Q: How can a binder grip a site of strands and loops where charged and polar groups surround only a few greasy side chains? That is the problem posed by this fibronectin type III domain-containing protein from Pseudarthrobacter sp. NBSH8.

The target sequence is: MRVCQGPRGAVVKVQGKSLLASWTAPASDGGFPVTDYLIGTSTDGVNWRTFGDGVSTAPNTKITGLLGKTEYLVRIAAVSEPGTGAWLTTTATTK

The starting design, an 85-residue minibinder, is: QKYSEKEADEFFDRLAKELGEKFGKEFAESFKLPLMRRNFFRYLNEFLKKGGSPERFKELAFEFYRENREAPDASELLEFIKKNQ

The predicted pose of the binder on its target:
């Protein structure tokens, strides 16, 4: 039983204190459909907060509740029945 | 008033040392992380630009950790400083 591969091609568009993230679904779901995406953010690369946007298979989200003028690492993983797949990480700086 | 990267690093090295001595070394650890240093550098310079002082920035950091004795990620410190600017 295998978890999904990581999402691909993440693009983050800065919208003030919000980040509009979009990505491409994983190349392989490991034999189980993607049921959700987990999105995390970090200001130090060590401590991560999970962004709660509800359960969704949409390959995009608007990340809110962020500090302005702050550099964030953003990570995205697909979830399927076996669990959470590999993380794709990118960065963006809020305004 | 604006700090160079070198001036900011020296300031944050001193602040991290003082926080570690006062509250325990875990309170200083995020000040060593490269991403956090970049965020602190940005916030310090915004704080100074709006008329704040380095000493006031330090006072707010101590006030924050005096009230928040668990060693949280430092994003909460940045929010506190911004709110009390």
């Amino acid at each position: 039983m295998r978890v999904c591969q990581g999402p691909r091609g993440a693009v983050v568009k800065v919208q003030g204190k919000s980040l509009l993230a979009s990505w491409t679904a994983p190349a392989s779901d490991g034999g189980f459909p993607v049921t959700d995406y987990l999105i995390g953010t970090s200001t130090d690369g060590v401590n991560w907060r999970t962004f709660g946007d509800g359960v969704s298979t949409a390959p995009n989200t608007k990340i809110t509740g962020l500090l302005g003028k702050t550099e964030y690492l953003v990570r995205i993983a697909a979830v399927s029945e076996p669990g959470t797949g590999a993380w794709l990480t990118t960065t963006a700086t809020t305004k | 008033q604006k700090y160079s990267e070198k001036e900011a690093d020296e300031f944050f090295d001193r602040l991290a040392k003082e926080l570690g001595e006062k509250f325990g070394k875990e309170f200083a650890e995020s000040f060593k992380l490269p991403l956090m240093r970049r965020n602190f550098f940005r916030y310090l310079n915004e704080f100074l630009k709006k008329g704040g002082s380095p000493e006031r920035f330090k006072e707010l950091a101590f006030e924050f950790y005096r009230e928040n004795r668990e060693a949280p990620d430092a994003s909460e410190l940045l929010e506190f400083i911004k709110k009390n600017q």

A: It has to cover the greasy spots while finding partners for the polar groups it buries. All structures and binding effects here are predictions, not measurements.

Q: The binder's Leu35 rests against target Thr43, Asp44, Glu71 and Leu73, and its Met36 against Asp44. Would Leu35 to Lys with Met36 to Asn be worth keeping?

A: No, predicted binding declines sharply, and no reliable pose emerges. Losing nonpolar cover probably hurts, though either mutation could be responsible.

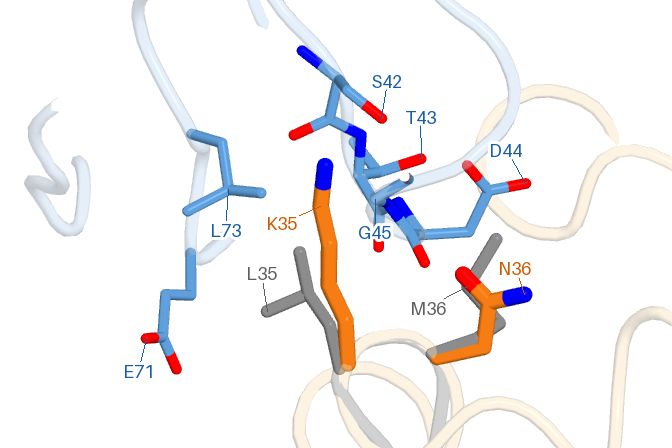
Leu35 to Lys and Met36 to Asn, overlaid on the starting pose near target Asp44 and Leu73, with old side chains gray, new ones orange and target residues blue. Here and below, any dashes link polar atoms that lie close in one sampled model; some don't hold up in repeat predictions, and the text doesn't count them.

Q: Binder Tyr43 hydrogen-bonds to the target's Gly68 backbone, while Ala74 has no steady contact. Weaker or stronger with Tyr43 to Arg and Ala74 to Pro?

A: Stronger, by prediction, so this becomes the working design. Arg43 keeps that bond and also reaches target Thr70, while Pro74 grazes target Asp44 and Asn47. Binder Arg42 gains a salt bridge to target Glu71, and target Arg49 switches partners from Glu76 to Glu79. Added polar pairing and proline's rigidity may both help.

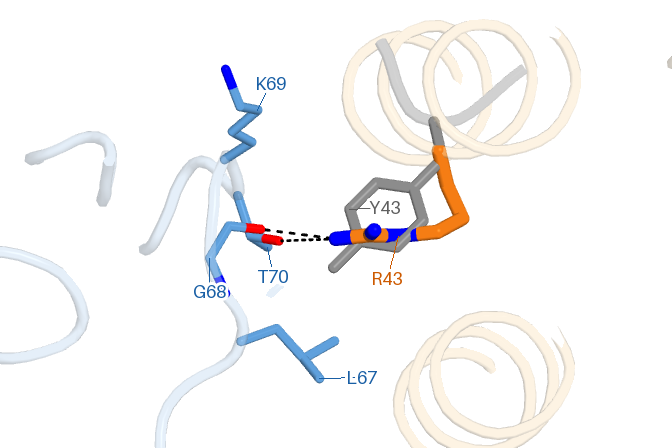
Tyr43 to Arg beside target Gly68 and Thr70.

Q: In the binder's loops, Leu33 lies against target Asp44 and Val46, and Pro72 makes no lasting contact. How is binding affected by Leu33 to Asn with Pro72 to Ala?

A: Positively, in the prediction, and both join the working design. Asn33 hydrogen-bonds to the target's Asp44 backbone, and Ala72 just brushes target Asn47. An amide plausibly suits this exposed loop backbone better than leucine does, though its effect isn't isolated.

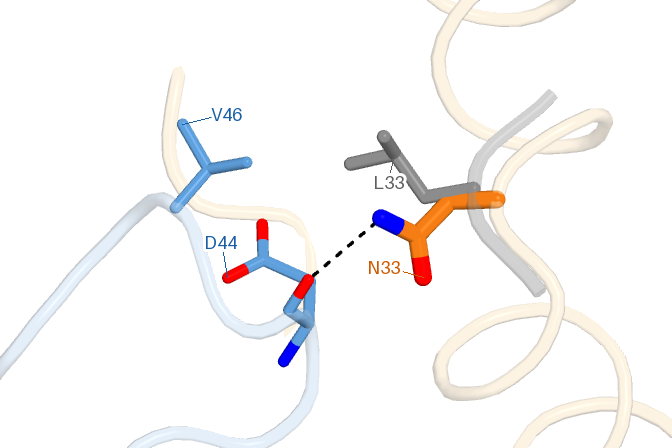
Leu33 to Asn beside target Asp44 and Val46.

Q: Binder Asp73 and Glu79 form salt bridges with target Arg49, which Glu76 skims. Asp73 also touches target Asn47, and Glu79 target Leu67. Would Asp73 to Glu, Glu76 to Asn and Glu79 to Pro be worth adopting?

A: No, modelled binding falls steeply. The pose shifts: Glu73 bonds to target Trp48 and Thr50, Asn76 and Pro79 make no steady contact, and binder Asn39 and Arg43 lose bonds to the target backbone. Abandoning Arg49 and putting proline inside a helix are both plausible causes.

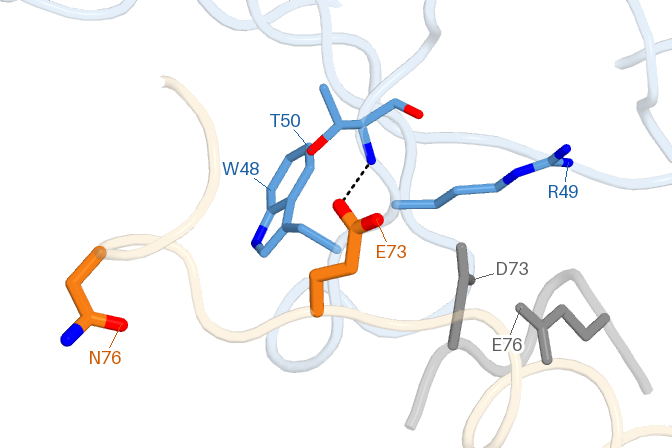
Asp73 to Glu and Glu76 to Asn near target Trp48, Arg49 and Thr50, with the old binder overlaid on the new pose.

Q: Binder Arg43 bonds to the target's Gly68 backbone, and Glu76 sits at the edge of target Arg49. Weaker or stronger with Arg43 to Met and Glu76 to Lys?

A: Weaker, as computed. Met43 cannot donate that hydrogen bond and finds no stable contact, while Lys76 brings positive charge near Arg49. Either could explain the loss.

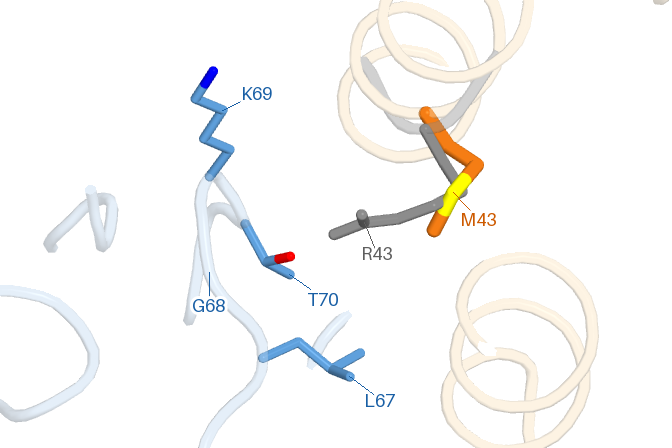
Arg43 to Met beside target Gly68 and Thr70.

Q: Binder Asn33 bonds to the target's Asp44 backbone, Pro74 leans on the same residue, and Tyr65 has no steady contact. What do Asn33 to Leu, Tyr65 to Phe and Pro74 to Ala do to binding?

A: They are predicted to weaken it greatly. Leu33 touches target Asp44 and Val46 without the hydrogen bond, Ala74 still meets Asp44, and Phe65 stays off the target. Two mutations undo parts of earlier gains, which suggests those mattered, but Phe65 might also disturb the binder's fold.

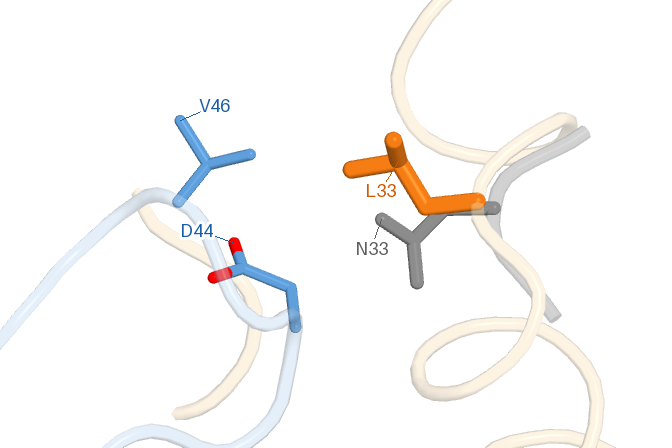
Asn33 to Leu beside target Asp44 and Val46.

Q: With binder Asn33 bonded to the target's Asp44 backbone and Glu46 against target Lys69, would Asn33 to Glu plus Glu46 to Asp be worth keeping?

A: No, expected binding declines, even though Asp46 forms a salt bridge with Lys69. Glu33 touches only target Val46. It cannot donate a hydrogen bond as asparagine does, and Asp44 may repel it.

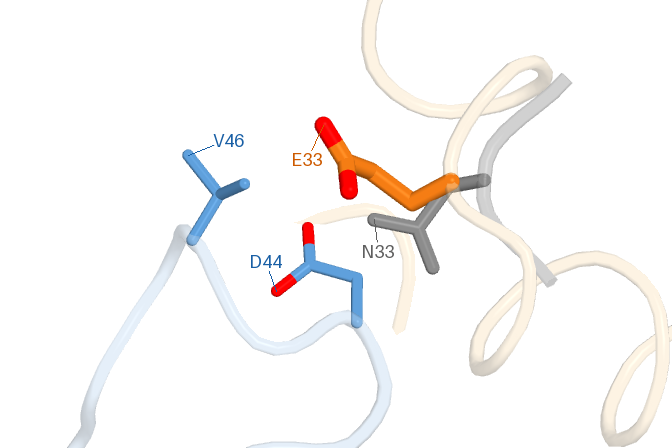
Asn33 to Glu beside target Asp44 and Val46.

Q: Binder Met36 lightly touches target Thr43 and Asp44. Glu76 skims target Arg49, while Glu79 pairs with it and contacts target Leu67. Weaker or stronger with Met36 to Thr, Glu76 to Asp and Glu79 to Asp?

A: Neither, by prediction, so the working design stays. Thr36 keeps the light touch, Asp79 stays on Leu67, and Asp76 takes over the salt bridge. Arg49 seems to accept an acidic partner from either position.

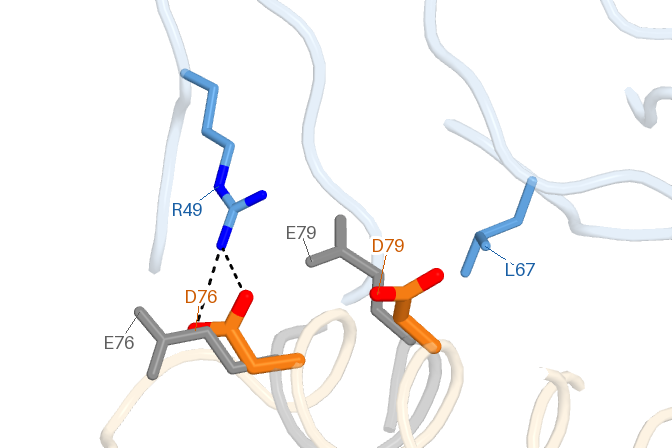
Glu76 to Asp and Glu79 to Asp near target Arg49 and Leu67.

Q: Binder Arg43 bonds to the target's Gly68 backbone, Ala71 has no steady contact, and Ala72 brushes target Asn47. How is binding affected by Arg43 to His, Ala71 to Ser and Ala72 to Thr?

A: Positively, as modelled, and all three enter the working design. His43 rests on target Leu67 and hydrogen-bonds to target Thr70. Thr72 bonds to Asn47 through backbone and side chain, while Ser71 stays clear. The ring's fit and the better-anchored loop may share the credit.

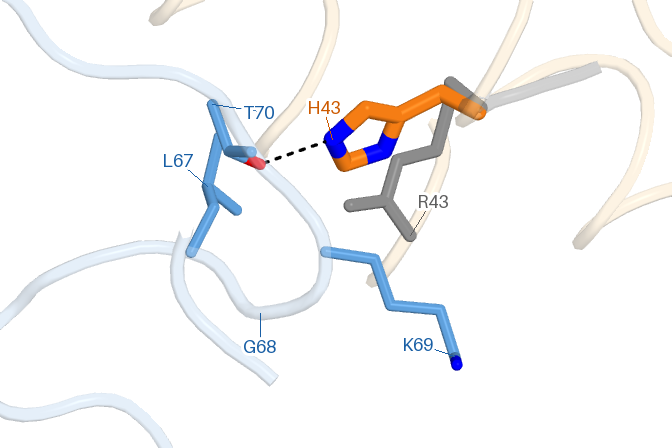
Arg43 to His beside target Leu67 and Thr70.

Q: Binder Arg38 and Arg42 form salt bridges with target Glu71, and Asp73 meets target Asn47 and Arg49. Would Arg38 to His, Arg42 to His and Asp73 to Tyr be worth adopting?

A: No, computed binding drops heavily, leaving no trustworthy pose. Histidine is shorter than arginine and mostly neutral, and tyrosine is uncharged, so charge pairing probably fails in both regions.

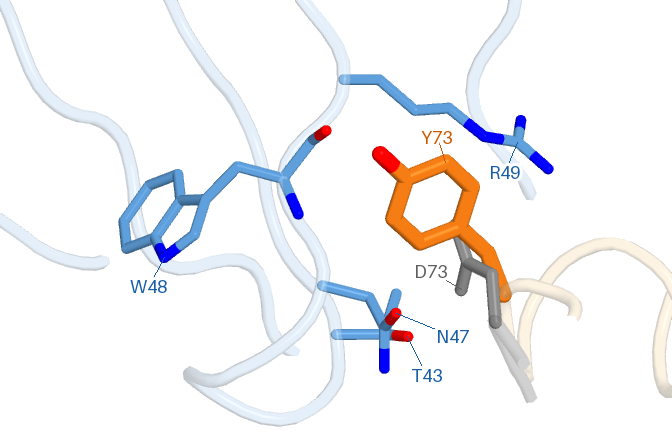
Asp73 to Tyr, overlaid on the working design's pose near target Asn47 and Arg49.

Q: Binder Asn39 lies against target Glu71 and hydrogen-bonds to the backbone there and at target Thr43. Asp73 pairs with target Arg49. Weaker or stronger with Asn39 to His and Asp73 to Gln?

A: Much weaker, by prediction, with no dependable pose. A ring may not fit where the small amide links those backbones, and glutamine lacks the charge for Arg49.

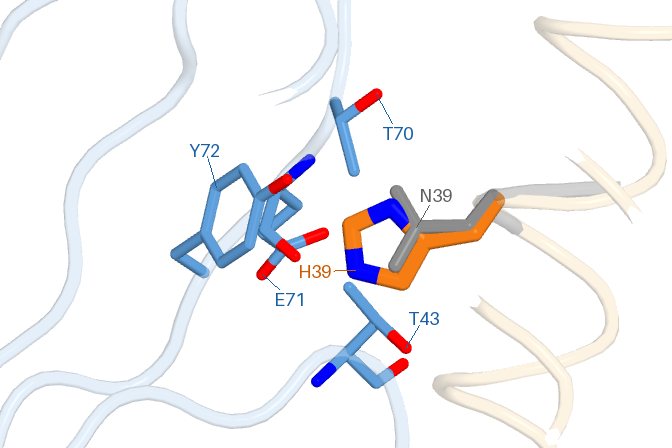
Asn39 to His, overlaid on the working design's pose near target Thr43 and Glu71.

Q: Binder Glu46 touches target Lys69, and Glu79 meets target Arg49 and Leu67. How does binding respond to Glu46 to Tyr with Glu79 to Lys?

A: Negatively, in the model. Tyr46 stays on Lys69 and Lys79 on Leu67, but Arg49 loses its salt bridge to position 79 and its hydrogen bond to binder Ser75. The charge reversal is the likelier cause.

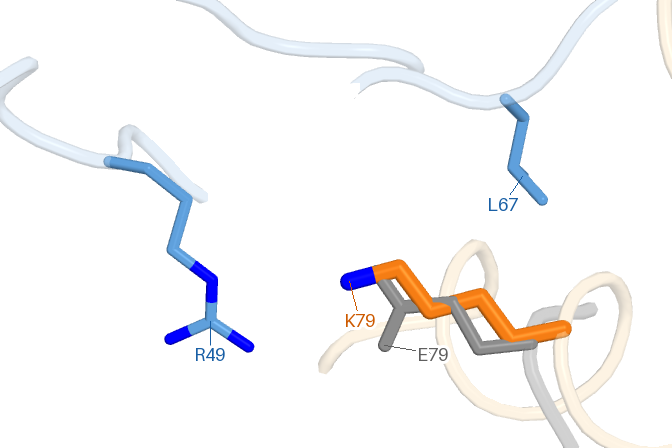
Glu79 to Lys near target Arg49 and Leu67.

Q: Binder Leu35 covers the patch around target Leu73, and Asn39 links the target's Thr43 and Glu71 backbones. Would Leu35 to Met with Asn39 to Ser be worth keeping?

A: No, predicted binding falls a long way, and the pose becomes uncertain. Serine is probably too short to span that gap, and methionine may fit the patch less snugly.

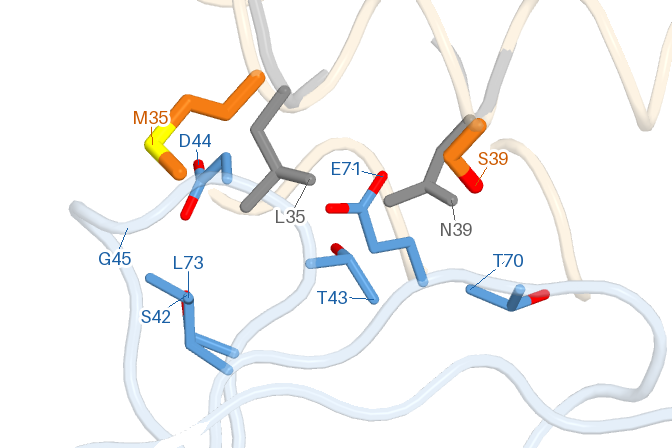
Leu35 to Met and Asn39 to Ser, overlaid on the working design's pose near target Thr43, Glu71 and Leu73.

Q: Binder Glu46 contacts target Lys69, while Asp73 touches target Asn47 and pairs with Arg49. Weaker or stronger with Glu46 to His and Asp73 to Met?

A: Weaker, as computed. His46 and Met73 keep the same neighbors, but the salt bridge is gone. Mere contact seems a poor substitute for complementary charge.

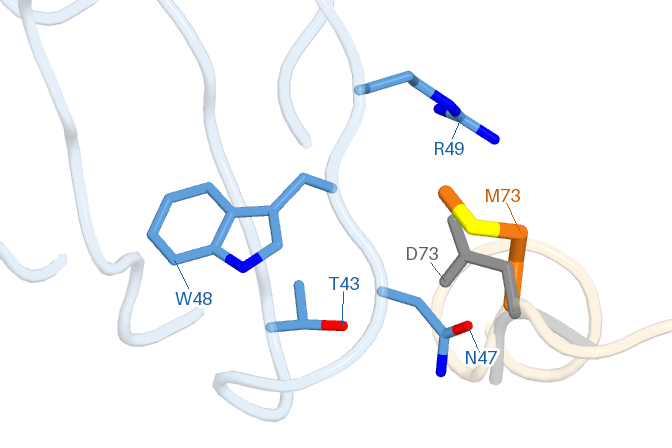
Asp73 to Met near target Asn47 and Arg49.

Q: Binder Leu35 reaches target Thr43, Asp44, Glu71 and Leu73, and Glu46 sits by target Lys69. How is binding affected by Leu35 to Val with Glu46 to Arg?

A: Negatively, by prediction. The shorter Val35 no longer reaches Thr43, and Arg46 still touches Lys69, now with a like charge. Both could contribute.

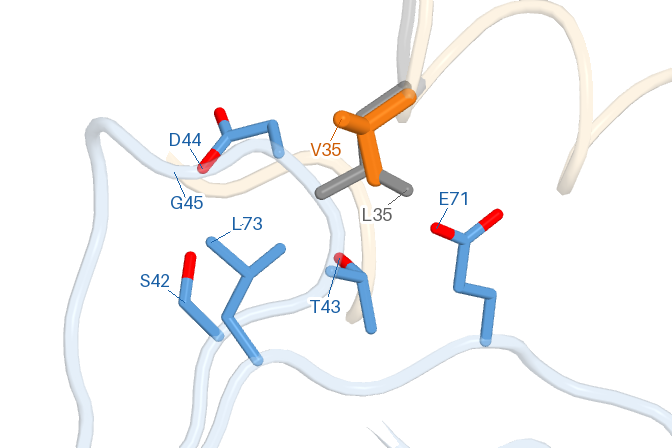
Leu35 to Val near target Thr43, Glu71 and Leu73.

Q: Binder Met36 lies on target Asp44, and His43 meets target Leu67 and Thr70. Would Met36 to Asn with His43 to Tyr be worth adopting?

A: No, modelled binding declines sharply, with no credible pose. The starting design docks with Tyr43, whereas both mutants carrying Asn36 lose their pose. Asparagine, a poor helix former, is therefore the suspect, though it never appears alone.

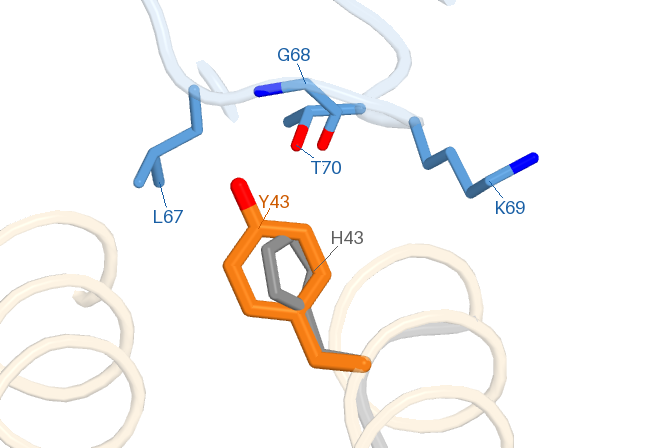
His43 to Tyr, overlaid on the working design's pose near target Leu67 and Thr70.

Q: Binder Leu35 spans the patch from target Thr43 to Leu73, and Glu79 meets target Arg49 and Leu67. Weaker or stronger with Leu35 to Ile and Glu79 to Lys?

A: Weaker, in the prediction. Ile35 misses Thr43 as valine does, suggesting that branching near the backbone fits poorly. Lys79 keeps Leu67, but Arg49 again loses this salt bridge and its bond to binder Ser75.

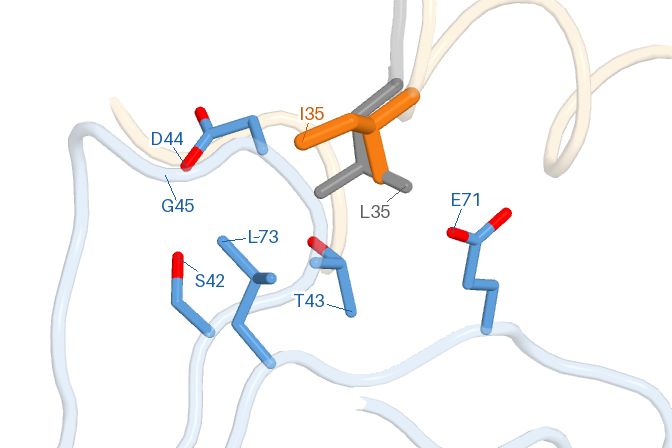
Leu35 to Ile near target Thr43, Glu71 and Leu73.

Q: Which design comes out best?

A: The one carrying Leu33 to Asn, Tyr43 to His, Ala71 to Ser, Pro72 to Thr and Ala74 to Pro. It is predicted to bind far better than the start, with a confidently modelled interface.

Its sequence is: QKYSEKEADEFFDRLAKELGEKFGKEFAESFKNPLMRRNFFRHLNEFLKKGGSPERFKELAFEFYRENRESTDPSELLEFIKKNQ

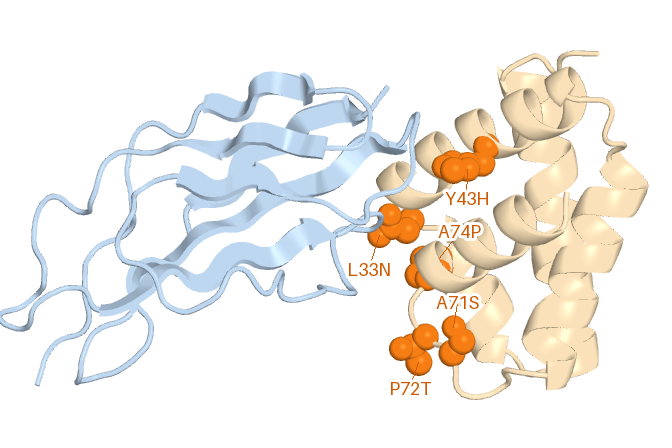
The final complex, with the target pale blue, the binder pale orange and side chains that differ from the start as orange spheres.

Q: What does this target want from a binder?

A: The predictions favor a helix with Leu35 on the patch by target Leu73, Asn39 linking the target's Thr43 and Glu71 backbones, Arg38 and Arg42 facing Glu71, and His43 against target Leu67 and Thr70. Around it, they favor hydrogen-bonding Asn33 and Thr72 at target Asp44 and Asn47, Pro74 beside that loop, and acids at binder positions 73 and 79, or possibly 76, for target Arg49.

They disfavor replacing the binder's Leu35, Asn39 or Asp73, placing asparagine at 36 or proline at 79, and bringing positive charge near target Arg49 or Lys69. Because the mutations come in groups, each single-position preference remains an inference.